The target is a DUF559 domain-containing protein from Actinomycetota.

Target sequence: MSNFLRRHGISGGVRNYNLVIDGTFIACLDVAWPDHRVGIEVDSRRWHMGHAFWERDAARYARLTSHDWRILPVTYGQLKHRGEEFAEHVLRLLSPGLM

Starting antibody Fv, numbered sequentially along each chain: VH: EVQLQQSGPELVKPGASVKVSCKASGYTSTGFLIYWVKQNHGESLEWIAYIFSYSGDAFYNQKFQGKATVTLDKSSSTAFMHLNSLTSEDSAVYYCARQNGNQAFWGQGTLVTVSA VL: QAVVTQESALTTSPGETVTLTCRSSTGAVTDNNSPNWVQEKPDHLFSGLIGVFNTRNPGVPARFSGSLTGDKAVLTITGAQTEDEAIYFCALYIGNNLVFGGGTKLTVL

A model of the two together, with the target as the first chain:
């Protein structure tokens, strides 16, 4: 992730950001821009998804959305083969502040 | 480092059109934006449009809708801005700026003079 | 229509700290407006100074910094130098539009 962002000139992110909302741990984001409430999760969950992930994901997503957080999920395959498209998604979410 | 080279100055008559080019050289990322900016006689700056590199989606300042059209030719690393139906009020210096992540790199400007 | 307001002119001396401000007609300036700063030197030479997240562009001296103070974006030049004499524009994102301020002409005497 860090090498990808550097190649695209995207900086200002906090790596391995522990997101806590109202005292509740929500996620460890691979990269976050907390002042913009934007984050990236490298989604390896396909390999580690279990039992009640869909219920916890729904509650987690609702909490993120209600606090104006926007989380970009990305796979290693997308970074490798569709990196240009993903970089544009990041730029769009940070675009309110880009020149 | 990215360098932007714009096309040369234009002296044209009212009613003509002009196409300004902006070519990137040096290190170029594949995910970027191109901004176009007008600098007026009073040295004020107005944003005209920006265009996303991957999708080609363009967004316009409402004041310039119908006046300006922006495009991007990724194969030549060149962005274009077309201005139509020129009047003396369009006389200005026009800039392109390329946003690679958090950093913006500016072209040298293109003087457009509309004179009868 | 949103207006971004800057001081029209400021004068400082070498070694002094100078503060340039940037206000929005639509409300307080916050990080969601992603304030950023551009320097224009003579002969229409534009250079990005402070980008997104108050990040200095490559080659920009450490004496330049951006911040939010009260309801404004602020560019601070700590220990101004004669080569800092220029016009400084702030830009704010308001809605889907990028809006430039009128520019501040900084004179260093």

All structures and binding effects here are computed, not measured, and may be mistaken.

The first mutant, heavy Y54→V + light L98→W, is predicted to be damaging. Neither it nor the starting antibody settles into a reliable position on the target, so there are no contacts to explain the result. The starting sequence remains the template.

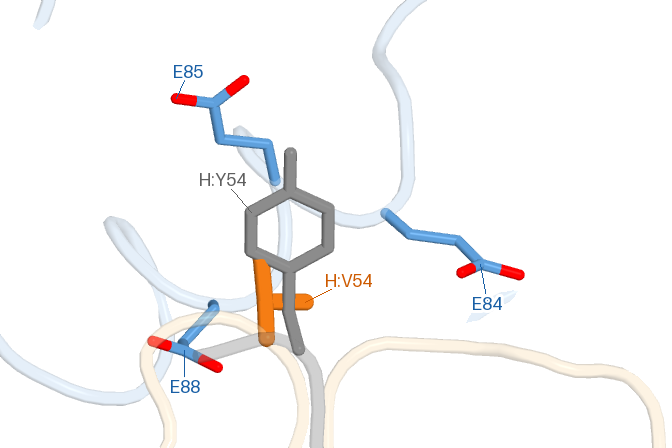
Heavy Y54→V with target E84, E85 and E88, showing the old side chain in gray, the new in orange and the target in blue. Here and below, any dashes link polar atoms that lie close in one sampled model; the description keeps to bonds found in a majority of the models.

Heavy L33→N + light T55→K also comes out as damaging in the prediction. These replacements make CDR-H1 more polar and add a positive charge to CDR-L2, but the placement is still too uncertain to blame either.

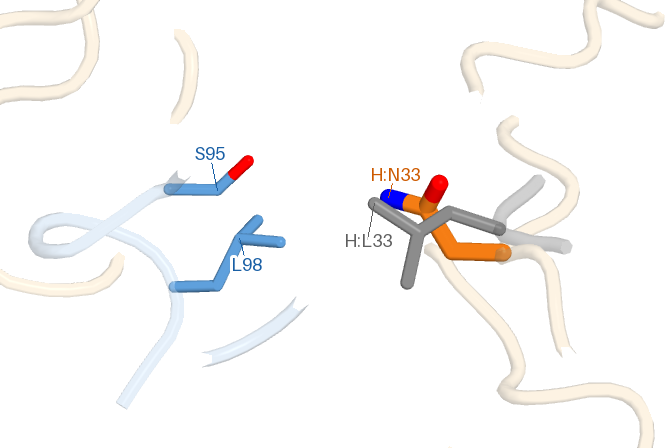
Heavy L33→N with target S95 and L98.

Heavy G31→V + heavy G101→L is predicted to be advantageous and becomes the template. The antibody now has a credible docking position. In CDR-H1, heavy V31 rests against target E84, A87 and E88, while in CDR-H3, heavy L101 meets target I10, L91 and L94. Replacing glycines adds nonpolar surface and restricts loop motion, either of which could help, though the two replacements share the credit.

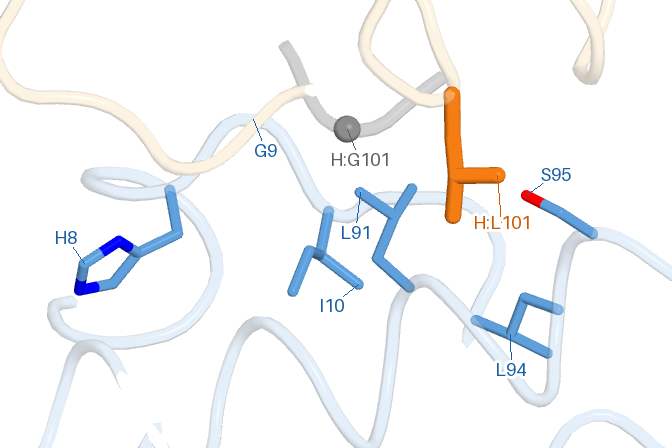
Heavy G101→L with target H8, G9, I10, L91, L94 and S95.

The model rates light F53→M + light Y93→W as tolerated, with no clear gain, so the template stays. In CDR-L2, light F53 touches target S11, G12, W33 and H36, of which methionine keeps only H36. In CDR-L3, either aromatic ring reaches target L98. Light S34 gains a contact with target P96 and light D31 loses its backbone hydrogen bond to target H36, so gains and losses may cancel.

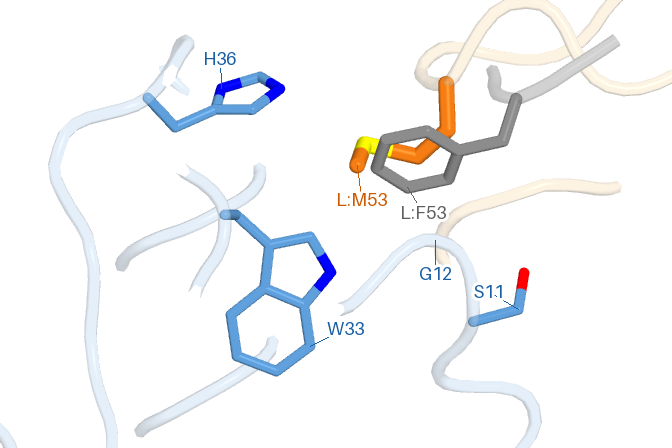
Light F53→M with target S11, G12, W33 and H36.

Light N32→R, in CDR-L1, is predicted to be neutral and is not kept. The asparagine lies against target P96, whereas the arginine sits near target R37 and R70, which share its charge. A backbone hydrogen bond between light N96 and target G97 also disappears. The contacts don't show why these changes cost so little.

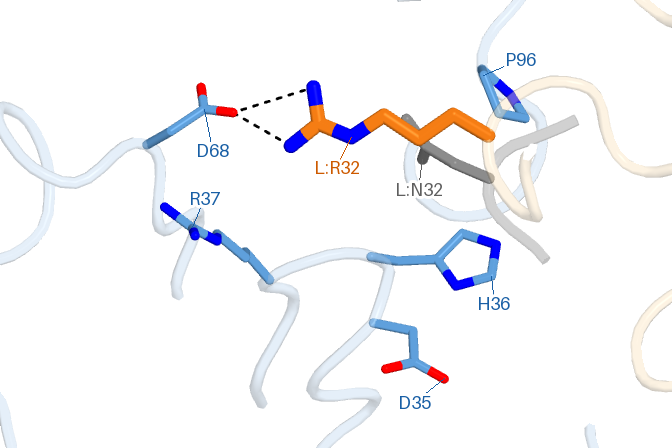
Light N32→R with target D35, H36, R37, D68 and P96.

For heavy N102→S, the prediction is again a tolerated change that leaves the template in place. Like asparagine, this CDR-H3 serine hydrogen-bonds to target S11 and the backbone of target G9. Backbone bonding to that glycine increases and heavy Y50 takes over from light N96 in bonding to target G97. Either small polar side chain appears to serve.

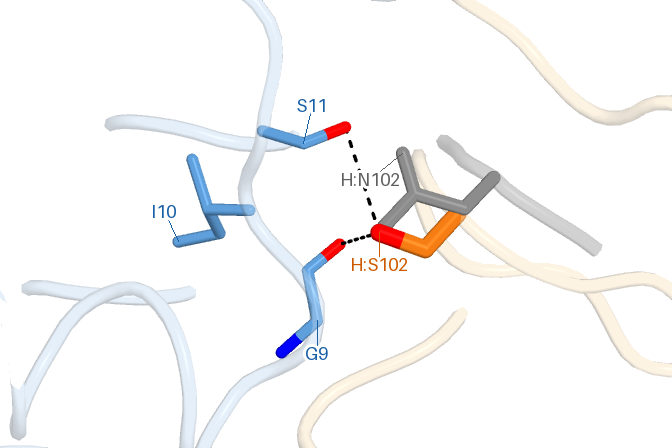
Heavy N102→S with target G9, I10 and S11.

Heavy L101→V is predicted to be tolerated too, and the template keeps its leucine. Valine reaches the same target I10, L91 and L94, suggesting that this greasy patch accepts either branched side chain. New contacts elsewhere, including a hydrogen bond from heavy T30 to target E84, bring no net benefit.

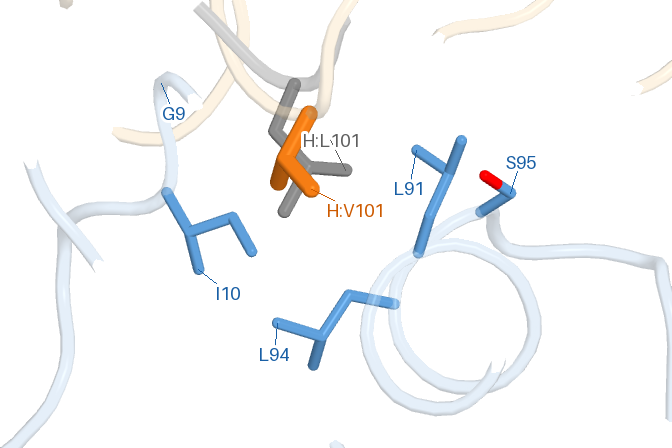
Heavy L101→V with target G9, I10, L91, L94 and S95.

Heavy L33→F is predicted to be severely damaging. The leucine only grazes target L91 and L98, yet with phenylalanine the antibody no longer docks convincingly. Perhaps the ring is too bulky for the space or disturbs neighboring loops. A residue with little direct contact can still matter greatly.

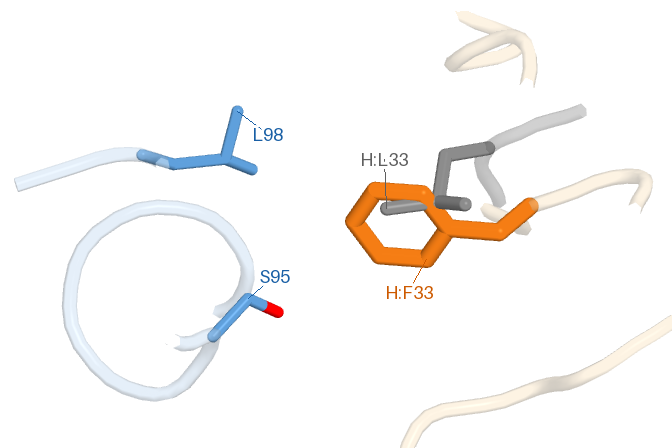
Heavy L33→F with target S95 and L98.

With heavy Y54→V + light N96→G, the predicted effect is advantageous, and both replacements enter the template. In CDR-H2, valine gives up the tyrosine's contact with target E85 but still touches target E84 and E88, keeping the backbone hydrogen bond to E88. In CDR-L3, glycine loses the bond to target G97 and just brushes target P96 and L98. Elsewhere, heavy T30 bonds to target E84, heavy Q99 bonds to target S95, and heavy V31 reaches target H8. Smaller residues may let the loops settle better. Heavy Y54→V was also in the first mutant, but with a different partner and template, so its own contribution is unknown.

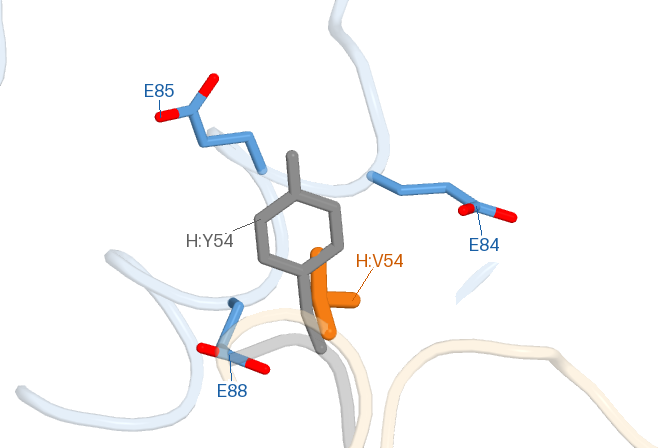
Heavy Y54→V with target E84, E85 and E88.

Heavy V31→S + heavy S55→A is damaging according to the model, and is dropped. Serine at heavy 31 still touches target A87 and E88 but loses target H8 and E84. Alanine at heavy 55, in CDR-H2, keeps the backbone hydrogen bond to target E88 but has no hydroxyl for the side-chain one. Heavy T30 also loses its bond to target E84, and heavy D57 ends up near the like-charged target E88. Either replacement could be loosening the hold on this acidic helix.

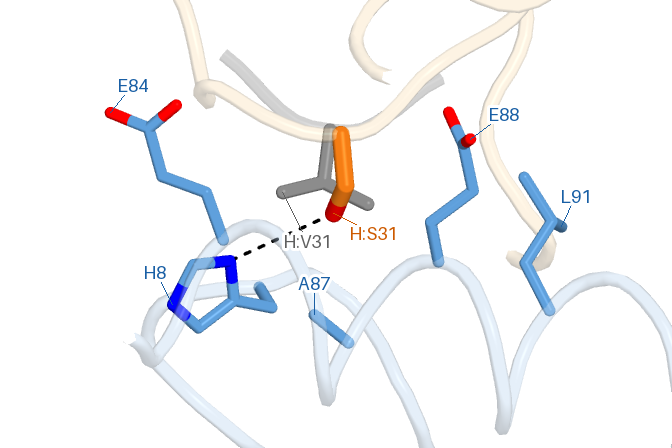
Heavy V31→S with target H8, E84, A87, E88 and L91.

Light D31→A is predicted to be advantageous and joins the template. The CDR-L1 aspartate sits close to target D35, pairing two negative charges. Alanine nestles against that same residue and preserves the backbone hydrogen bond to target H36. Relief from repulsion is the likely explanation.

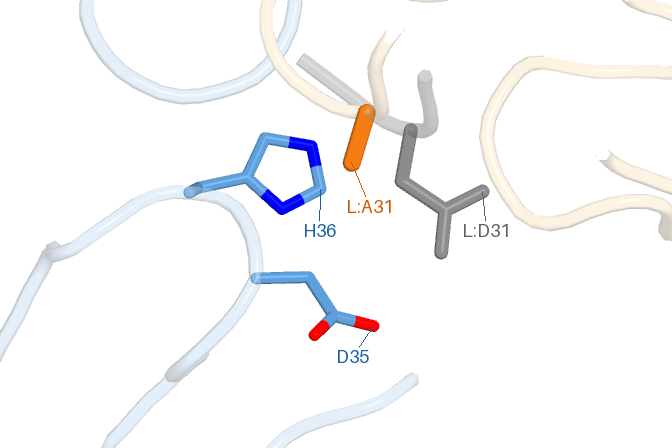
Light D31→A with target D35 and H36.

Next door, light N32→Y is predicted to be damaging. In this template the asparagine touches target H36. Tyrosine adds a hydrogen bond to that residue's backbone and reaches target R37 and M99. However, heavy F59 loses target L98, and both heavy Q99 and light S34 lose contacts with target S95. The ring may gain its local fit by shifting the rest of the interface.

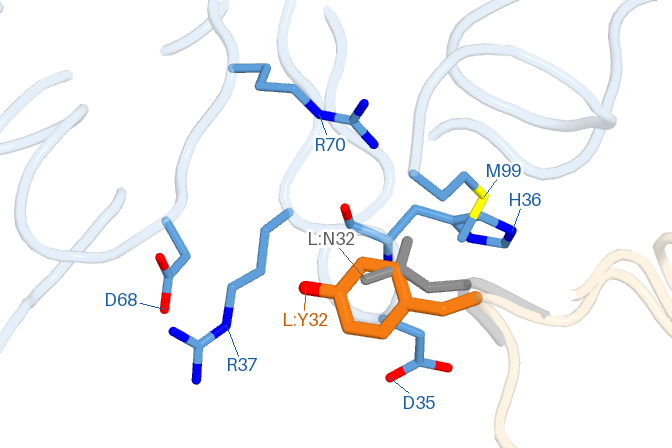
Light N32→Y with target D35, H36, R37, D68, R70 and M99.

Light N32→R, tried on the current template, is predicted to be advantageous and is carried forward. Arginine keeps the asparagine's contact with target H36, hydrogen-bonds to its backbone and forms a salt bridge with target D68. Heavy F52 also gains target L98. Target R37 and R70 are still close, but the salt bridge, absent when this replacement was neutral, plausibly outweighs them. The intervening changes, including removal of the adjacent aspartate, may have let the arginine reach its partner.

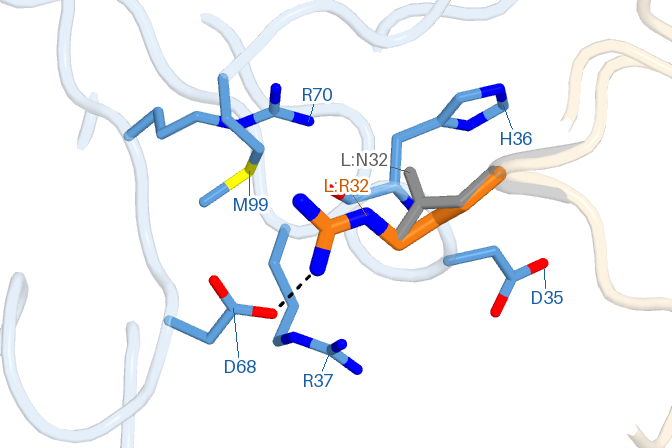
Light N32→R with target D35, H36, R37, D68, R70 and M99.

The prediction for light N34 in place of serine, light S34→N, is damaging. This CDR-L1 serine hydrogen-bonds to the backbone of target L94 and S95. Asparagine keeps the L94 bond and adds one to target H36, but lets go of target S95. Despite small gains around target G9 and G12, heavy L33 and F52 lose target P96, and heavy F52 also loses target L98. The longer side chain probably fits less well at the end of this helix.

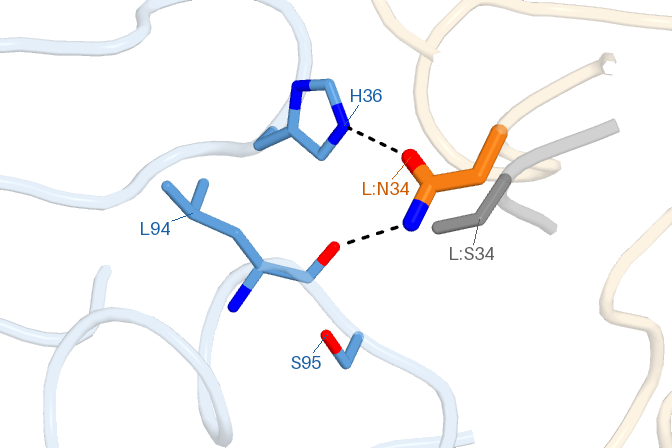
Light S34→N with target H36, L94 and S95.

Light T55→N is predicted to be tolerated, without benefit, and is not adopted. The CDR-L2 threonine has no consistent contact with the target and asparagine only skims target S11, as expected for a position at the rim.

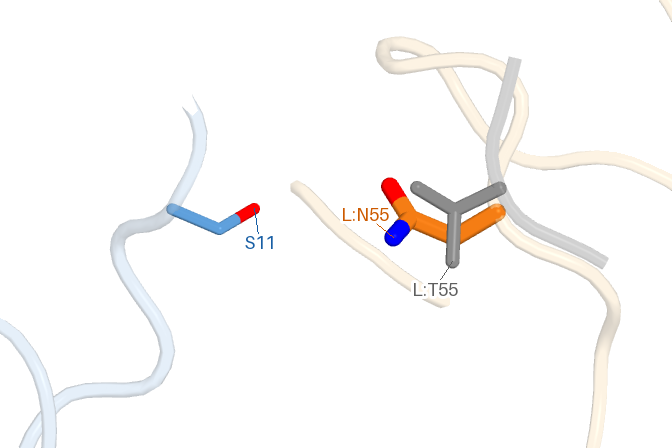
Light T55→N with target S11.

The best design combines heavy G31→V + Y54→V + G101→L with light D31→A + N32→R + N96→G. It is predicted to be far better than the start, with moderate confidence in the modelled interface.

Its sequence: VH: EVQLQQSGPELVKPGASVKVSCKASGYTSTVFLIYWVKQNHGESLEWIAYIFSVSGDAFYNQKFQGKATVTLDKSSSTAFMHLNSLTSEDSAVYYCARQNLNQAFWGQGTLVTVSA VL: QAVVTQESALTTSPGETVTLTCRSSTGAVTARNSPNWVQEKPDHLFSGLIGVFNTRNPGVPARFSGSLTGDKAVLTITGAQTEDEAIYFCALYIGGNLVFGGGTKLTVL

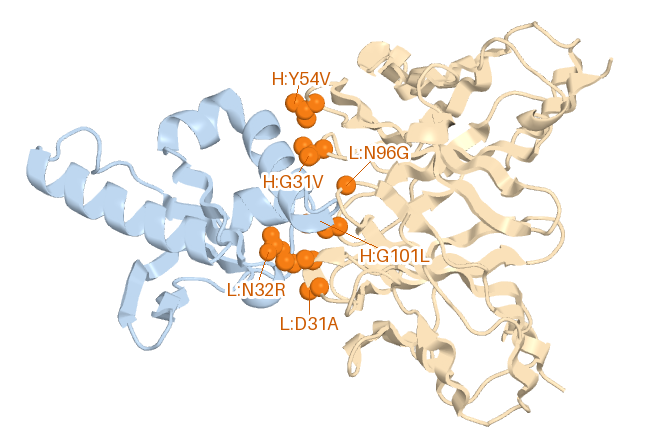
The final complex, with the target in pale blue, the antibody in pale orange and side chains that differ from the start as orange spheres.

The predictions favor a heavy chain that grips the target helix running from E84 to S95. That means branched nonpolar side chains: valine at heavy 31 against target A87 and E88, and leucine or valine at heavy 101 against target I10, L91 and L94. Heavy F52 covers target L91, R92, P96 and L98. Polar partners surround this core, with heavy T30 on target E84, heavy S55 and the nearby backbone on target E88, heavy D57 on target R92, and asparagine or serine at heavy 102 on target G9 and S11.

On the light chain, the predictions favor a small neutral residue at 31 beside target D35, an arginine at 32 where it can reach target D68, and serine at 34 against the backbone of target L94 and S95. They argue against a negative charge near target D35, phenylalanine at heavy 33, and larger side chains that win local contacts while pulling the antibody off target S95, P96 and L98.